# Fitting a nanobody to the iron donor protein CyaY

How can a binder cover a surface where charged and oily groups lie side by side? This site on CyaY, from Pseudomonadota, is mostly β-strand. It mixes glutamates and a lysine, which need polar partners or water, with nonpolar side chains that favor burial.

Target: MDDKQFFIIIRKTFSALEHCIDQWNIKHDLVIDINTEANVFEIEFENLKKIILNSQPPMHELWMASELGAYHFSYDLEKNVWEDTRGNGSFEDIFFRDSIRLSGIDFVIESLNIY

Starting nanobody: QVQLVESGGGLVQAGGSLRLSCAASGRDLDSYTIGWFRQAPGKEREIVGAIRWSDGSTYYADSVRGRVTISRDYAQNTVYLQMNSLKPEDTAVYYCAAGVVGDKDGVADPGYYAYWGQGTQVTVSS

Predicted starting complex, target first:
Amino acid sequence: MDDKQFFIIIRKTFSALEHCIDQWNIKHDLVIDINTEANVFEIEFENLKKIILNSQPPMHELWMASELGAYHFSYDLEKNVWEDTRGNGSFEDIFFRDSIRLSGIDFVIESLNIY
Amino acid sequence: QVQLVESGGGLVQAGGSLRLSCAASGRDLDSYTIGWFRQAPGKEREIVGAIRWSDGSTYYADSVRGRVTISRDYAQNTVYLQMNSLKPEDTAVYYCAAGVVGDKDGVADPGYYAYWGQGTQVTVSS
């Protein structure tokens, strides 16, 4: 994977997350806050707990951190999936799990559709 | 969003002291832990120490045991790294970083820190 592909996939990932959070806000009547920079996507739930995502261009990785843990994901071009580099699962699965755990809200889960 | 700017690096003699500053700006700093990391040429970034912004609690790596102090000025949004008894092996680029860390065991992991300063060079001559 080259740098251009990586930046495209990161932009698609952040766009998909923005849509996901917007839908959660609508469906659950919430005000989850999003703050985005070029390489950082920060989510703040109503209880002030956070998930922070950042891109790591030198490694072509997506990193995710919260009080629950920290994860490094690499993109599998064949499966079109971010996979944890230590085998803990996909970004999508961990993100949904930790979003529910941090917020205490049973979010309606739909695929992020990152291509 | 959190922005971090380090300052105070420079050339210092072995046995000397140096104080680094990390000016933080952004909203909701109370949610963050501020970590000091360093990176020597050809090596990975390693923790020096950290401070939780909200309560001022600190962590220090064993490699700097007894030689560093981290403090914060709540009114000026600034974190300080005071380094004493400097050794040539302390030569590195020093970074401040901000992240959300729930457990003391995670404080040393750079993966918890999403916001990083540009770094300040510290050079310790023998």

Numbering runs sequentially along each chain, with no antibody scheme. Structures and outcomes are computed rather than measured, with each substitution's effect inferred from a model's rating of the predicted interface. Every trial modifies the reference, the best nanobody so far.

## Trial 1

What do K104E and P110L, both in CDR3, do together? By the model, binding becomes more likely, and both are carried forward. Position 104 makes no lasting contact with either charge, and leucine, like proline, only grazes target W63. Binder R27 gains contact with target N35. Freeing the backbone from proline might help, but the contacts single out neither substitution.

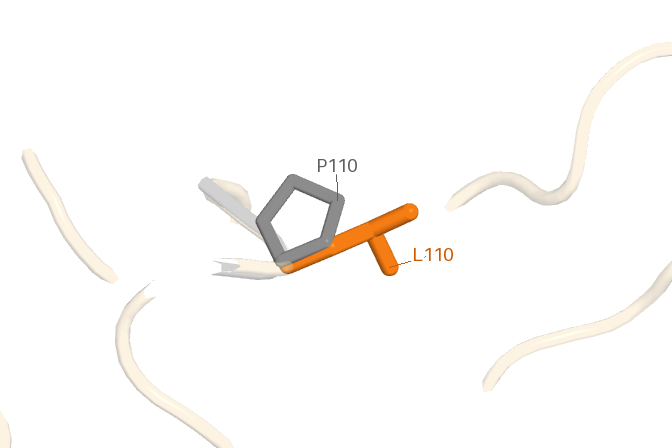
P110L, with no target residue near enough to draw; close-ups show old side chains in gray, new ones in orange and target residues in blue. These views use one predicted model apiece and draw its polar contacts as dashes; a bond that most other predictions lack is treated as absent in the text.

## Trial 2

How does V100K in CDR3 fare? The model rates binding far less likely. Valine rests against target K50, I52 and S66, whereas the lysine variant cannot be placed reliably. A positive charge probably suits neither nonpolar I52 nor positive K50.

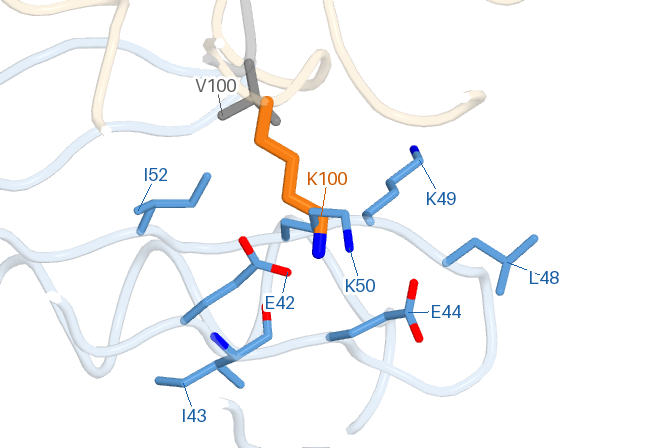
V100K laid onto the earlier pose, with target residues including E42, K50 and I52.

## Trial 3

What follows from Y32S in CDR1 with Y112I in CDR3? Predicted binding is much less likely. Y32 hydrogen-bonds to target E42 and leans on target K50, while Y112 covers target G69 and A70. With both rings removed, no dependable pose emerges, and either loss could be responsible.

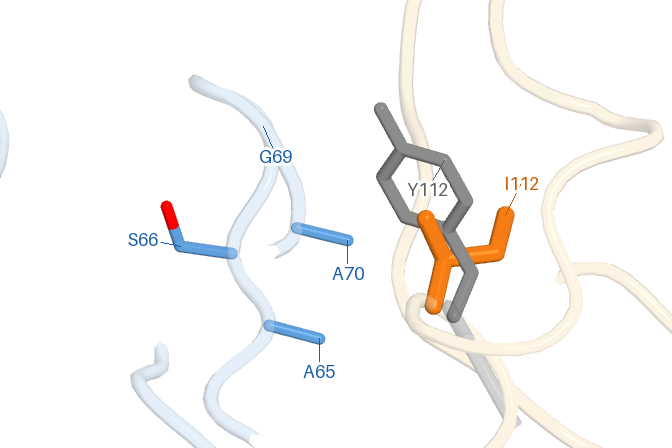
Y112I with target A65, S66, G69 and A70.

## Trial 4

What about V101R in CDR3? This variant is far less likely to bind, by the model. Despite its complementary charge, arginine only brushes target E67, as valine does. Elsewhere, binder R27 loses its salt bridge to target E42 and trades packing for a hydrogen bond at target N35. Binder Q1 leaves target E37, and binder D28 nears the like-charged target E44. The cost may lie in this rearrangement.

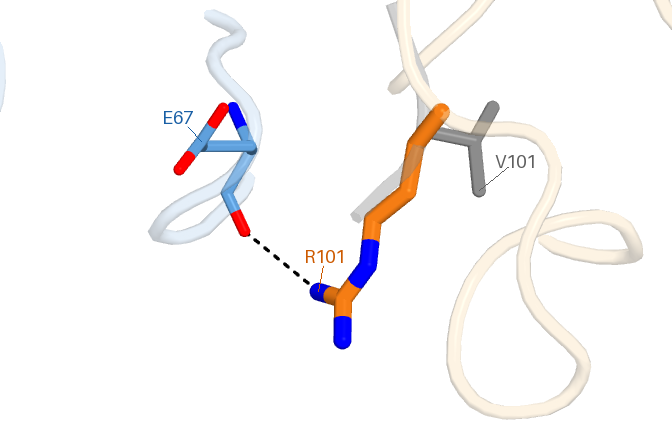
V101R with target E67.

## Trial 5

How do G102D and Y112F in CDR3 compare with the reference? The modelled chance of binding falls sharply. G102 skims target E67, which could repel an aspartate, while phenylalanine removes the hydroxyl from the ring over target G69 and A70. The new pose is too uncertain to separate these effects.

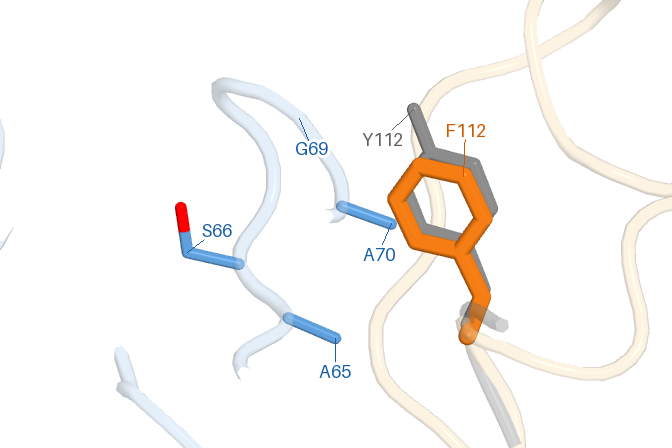
Y112F with target A65, S66, G69 and A70.

## Trial 6

What happens with G102S and Y115M in CDR3? Binding is far less likely in the model. Y115 lies against target V40 and I52 and hydrogen-bonds to target E42, a bond methionine cannot donate. Serine, meanwhile, restricts the backbone near target E67. Either could explain why no reliable pose is found.

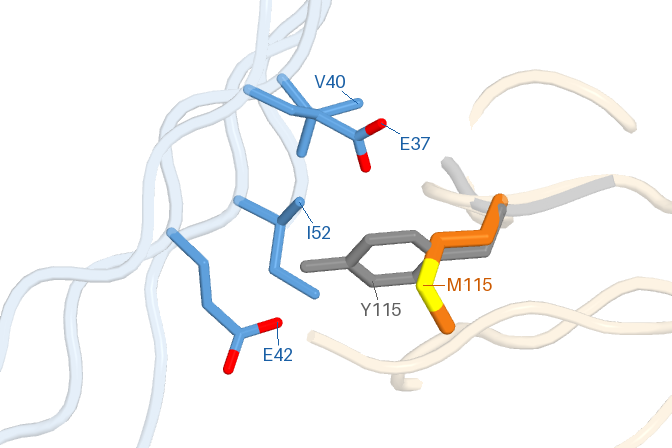
Y115M laid onto the earlier pose, with target E37, V40, E42 and I52.

## Trial 7

And G111L with Y115F, also in CDR3? The model makes this pair much less likely to bind. Leucine turns glycine's faint contacts into packing against target W63, A70, Y71 and H72, and binder Y32 gains a hydrogen bond to target K50. Phenylalanine keeps target V40 but loses I52 and the bond to E42. The missing hydroxyl or the leucine's bulk may outweigh the gains.

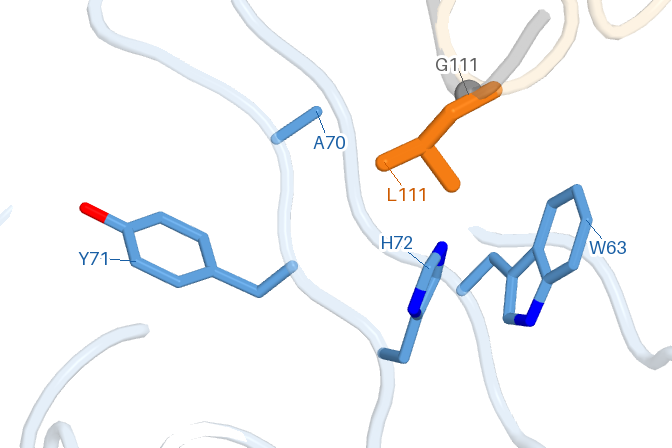
G111L with target W63, A70, Y71 and H72.

## Trial 8

Where do Y112E and A114L in CDR3 lead? They make predicted binding far less likely. Y112 covers target G69 and A70, and A114 sits against target I52 and N54. The variant has no trustworthy pose, perhaps because glutamate is costly to bury or leucine needs too much room.

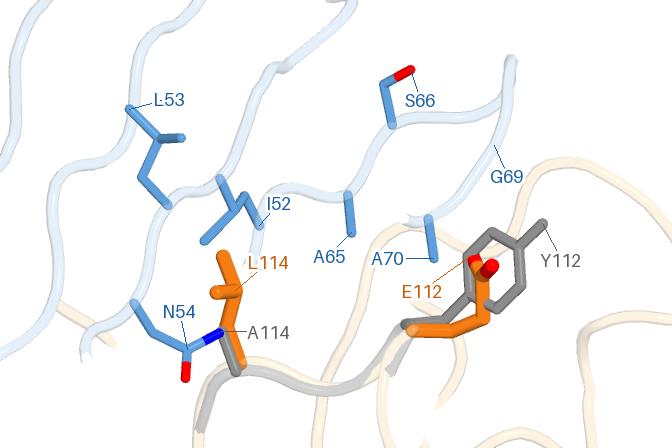
A114L and Y112E laid onto the earlier pose, with target residues including I52, N54, G69 and A70.

## Trial 9

What comes of S31N in CDR1 with V100I in CDR3? By the model, the likelihood of binding drops steeply. Asparagine exchanges serine's contact with target K50 for a hydrogen bond to the backbone of target L48. Isoleucine retains valine's partners, target K50, I52 and S66. These contacts do not explain so large a drop.

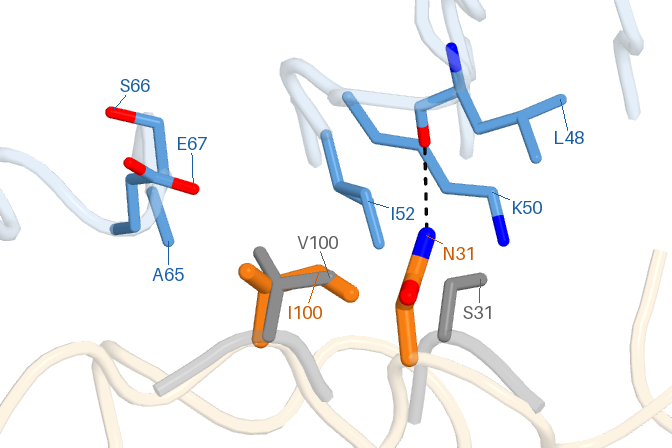
V100I and S31N with target residues including L48, K50, I52 and S66.

## Trial 10

What does G102L do alone? The model finds binding far less likely. Leucine loses glycine's light contact with target E67, and binder V100 loses target K50, although binder R27 gains a hydrogen bond to target N35 and binder Y32 settles against target E42. The loop may need glycine's flexibility, which would also fit trials 5 and 6.

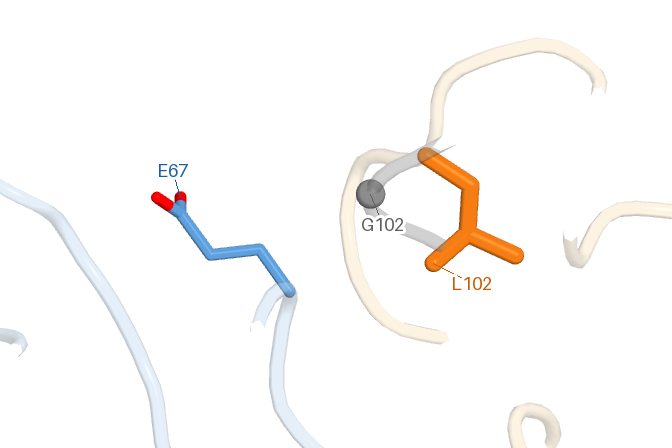
G102L with target E67.

## Trial 11

And S31N by itself? It is less likely to bind, by the model. Serine nestles against target K50, whereas asparagine only grazes target E44, L48 and K50. Binder Y32 gains packing with target E42, yet the smaller residue seems to fit better. The steeper fall in trial 9 suggests that V100I adds its own cost there.

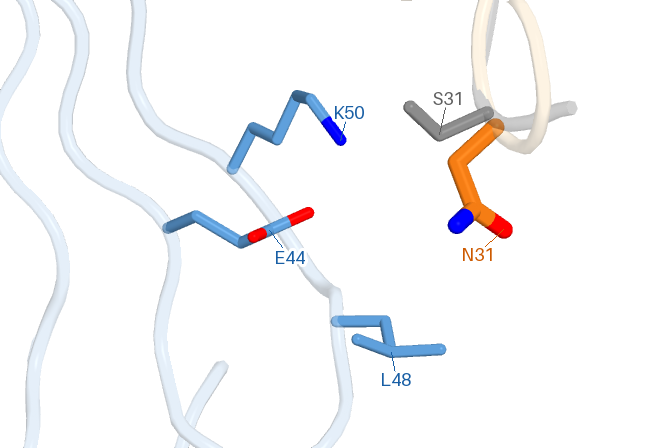
S31N with target E44, L48 and K50.

## Trial 12

How does the nanobody respond to Y32R in CDR1 and G102K in CDR3? Its predicted chance of binding is much lower. Positive charges near target E42 and E67 look complementary, but no convincing pose results. The pair removes both the ring against target K50 and the glycine that trial 10 suggests matters.

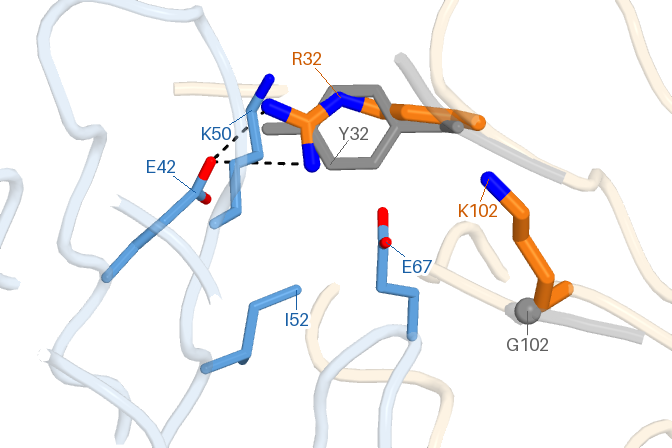
Y32R and G102K with target E42, K50, I52 and E67.

## Trial 13

What is the effect of Y112H in CDR3? The model judges binding more likely, and this variant becomes the reference. Histidine covers target G69 and A70 just as tyrosine does. A smaller polar ring may suit this flat patch, though the unchanged contacts leave the reason open.

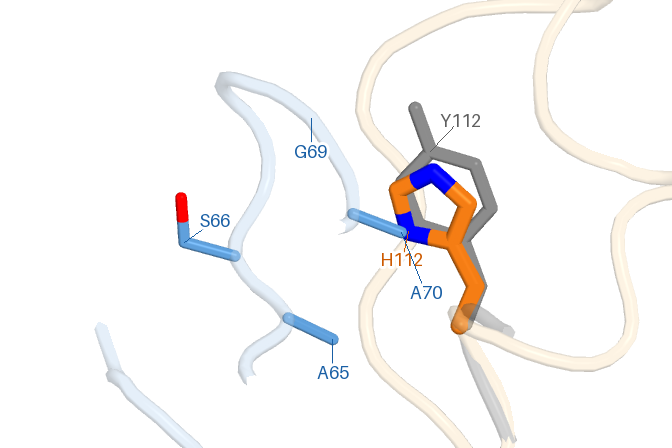
Y112H with target A65, S66, G69 and A70.

## Trial 14

What do R27K in CDR1 and L110R in CDR3 bring? Binding is about as likely as before, by the model, and neither is kept. R27 forms salt bridges with target E42 and E44 while lying near the like-charged target K50; lysine holds no lasting contact. Arginine at 110 presses against target W63, which leucine only brushes. A loss and a gain may cancel.

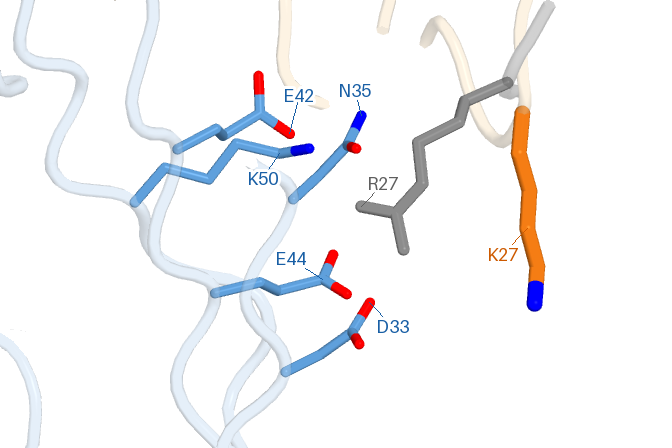
R27K with target D33, N35, E42, E44 and K50.

## Trial 15

How do V100D and G111P in CDR3 fare? The model puts binding far lower in likelihood. Aspartate brings charge to valine's place against target K50, I52, A65 and S66, while proline constrains the backbone near target W63 and H72. No pose is dependable. With trial 2, this hints that position 100 dislikes either charge, though proline could be responsible here.

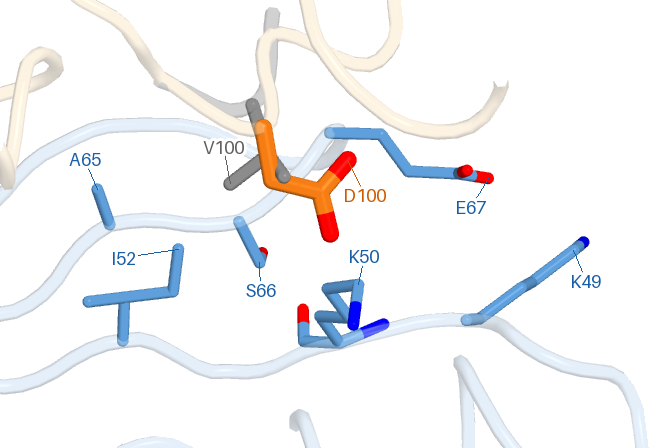
V100D laid onto the earlier pose, with target residues including K50, I52, A65 and S66.

## Trial 16

What about R27Y in CDR1 with D109T in CDR3? The pair is much less likely to bind, according to the model. Tyrosine forfeits the salt bridges to target E42 and E44, threonine skims target A70 as aspartate does, and binder Y32 gains a hydrogen bond to target K50. Trial 14 loses the same bridges without a net penalty, so they may not be the whole explanation.

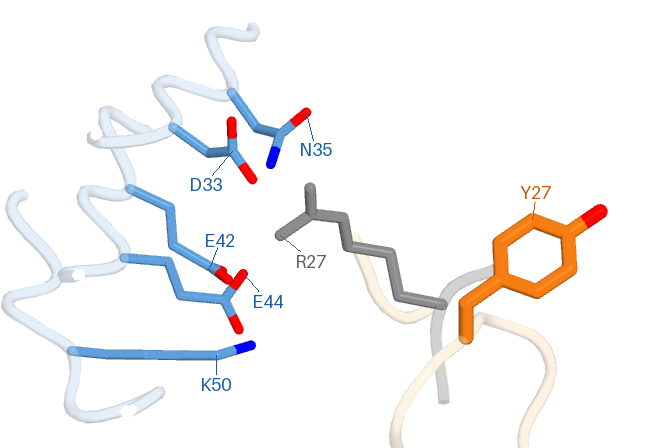
R27Y with target D33, N35, E42, E44 and K50.

## Trial 17

What does H112M in CDR3 do? Modelled binding becomes far less likely. Methionine still touches target G69 and A70, so contact alone is not enough. Since tyrosine and histidine both do better, a flat ring with a polar group may suit this surface more than a flexible chain.

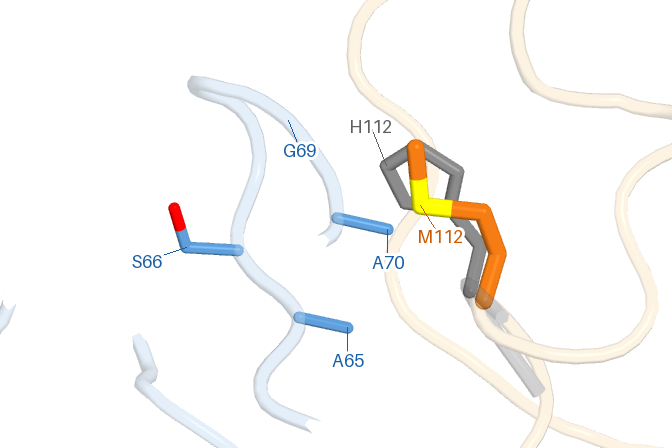
H112M with target A65, S66, G69 and A70.

## Trial 18

What follows from V107A and G111A in CDR3? By the model, the nanobody is more likely to bind, and both are kept. Position 107 makes no lasting contact before or after. A111 rests against target W63 and H72, which glycine only skims, and binder L110 now sits firmly against W63 too. Binder D28 gains a salt bridge to target K50 while nearing the like-charged target E44, and binder R27 loses its bridge to target E42. The added methyl plausibly fills a small gap, but neither substitution is tested alone.

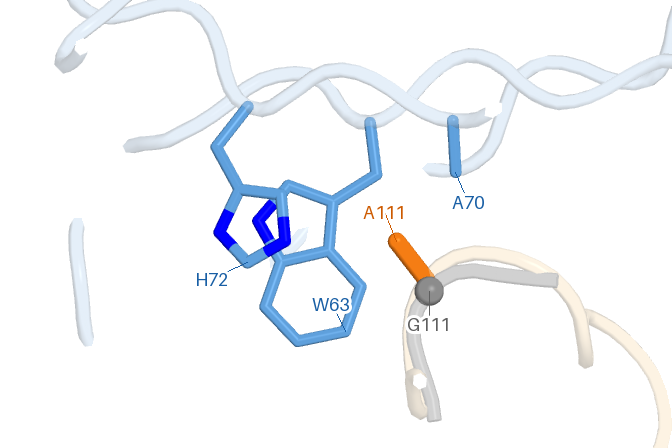
G111A with target W63, A70 and H72.

## What CyaY asks of a binder

The best design carries K104E, V107A, P110L, A111 in place of glycine, and Y112H. The model is confident of its interface and rates it far more likely to bind than the starting nanobody.

Final nanobody: QVQLVESGGGLVQAGGSLRLSCAASGRDLDSYTIGWFRQAPGKEREIVGAIRWSDGSTYYADSVRGRVTISRDYAQNTVYLQMNSLKPEDTAVYYCAAGVVGDEDGAADLAHYAYWGQGTQVTVSS

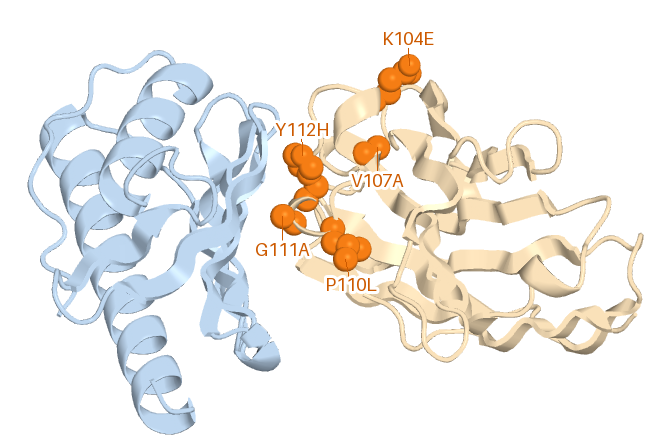
The whole final complex, with the target in pale blue, the binder in pale orange and side chains that differ from the start as orange spheres.

The predictions favor a compact, nonpolar valine at binder position 100, against target K50 and I52, and a polar ring at 112, preferably histidine, over target G69 and A70. They favor a small serine at 31 beside target K50 and glycine at 102.

On less direct evidence, from paired substitutions, they favor tyrosines at binder positions 32 and 115 to hydrogen-bond with target E42, leucine and alanine at 110 and 111 against target W63, and a small alanine at 114.

They argue against charge at 100, a flexible chain at 112, extra bulk at 31 or 102, and adding positive residues merely because target glutamates are nearby.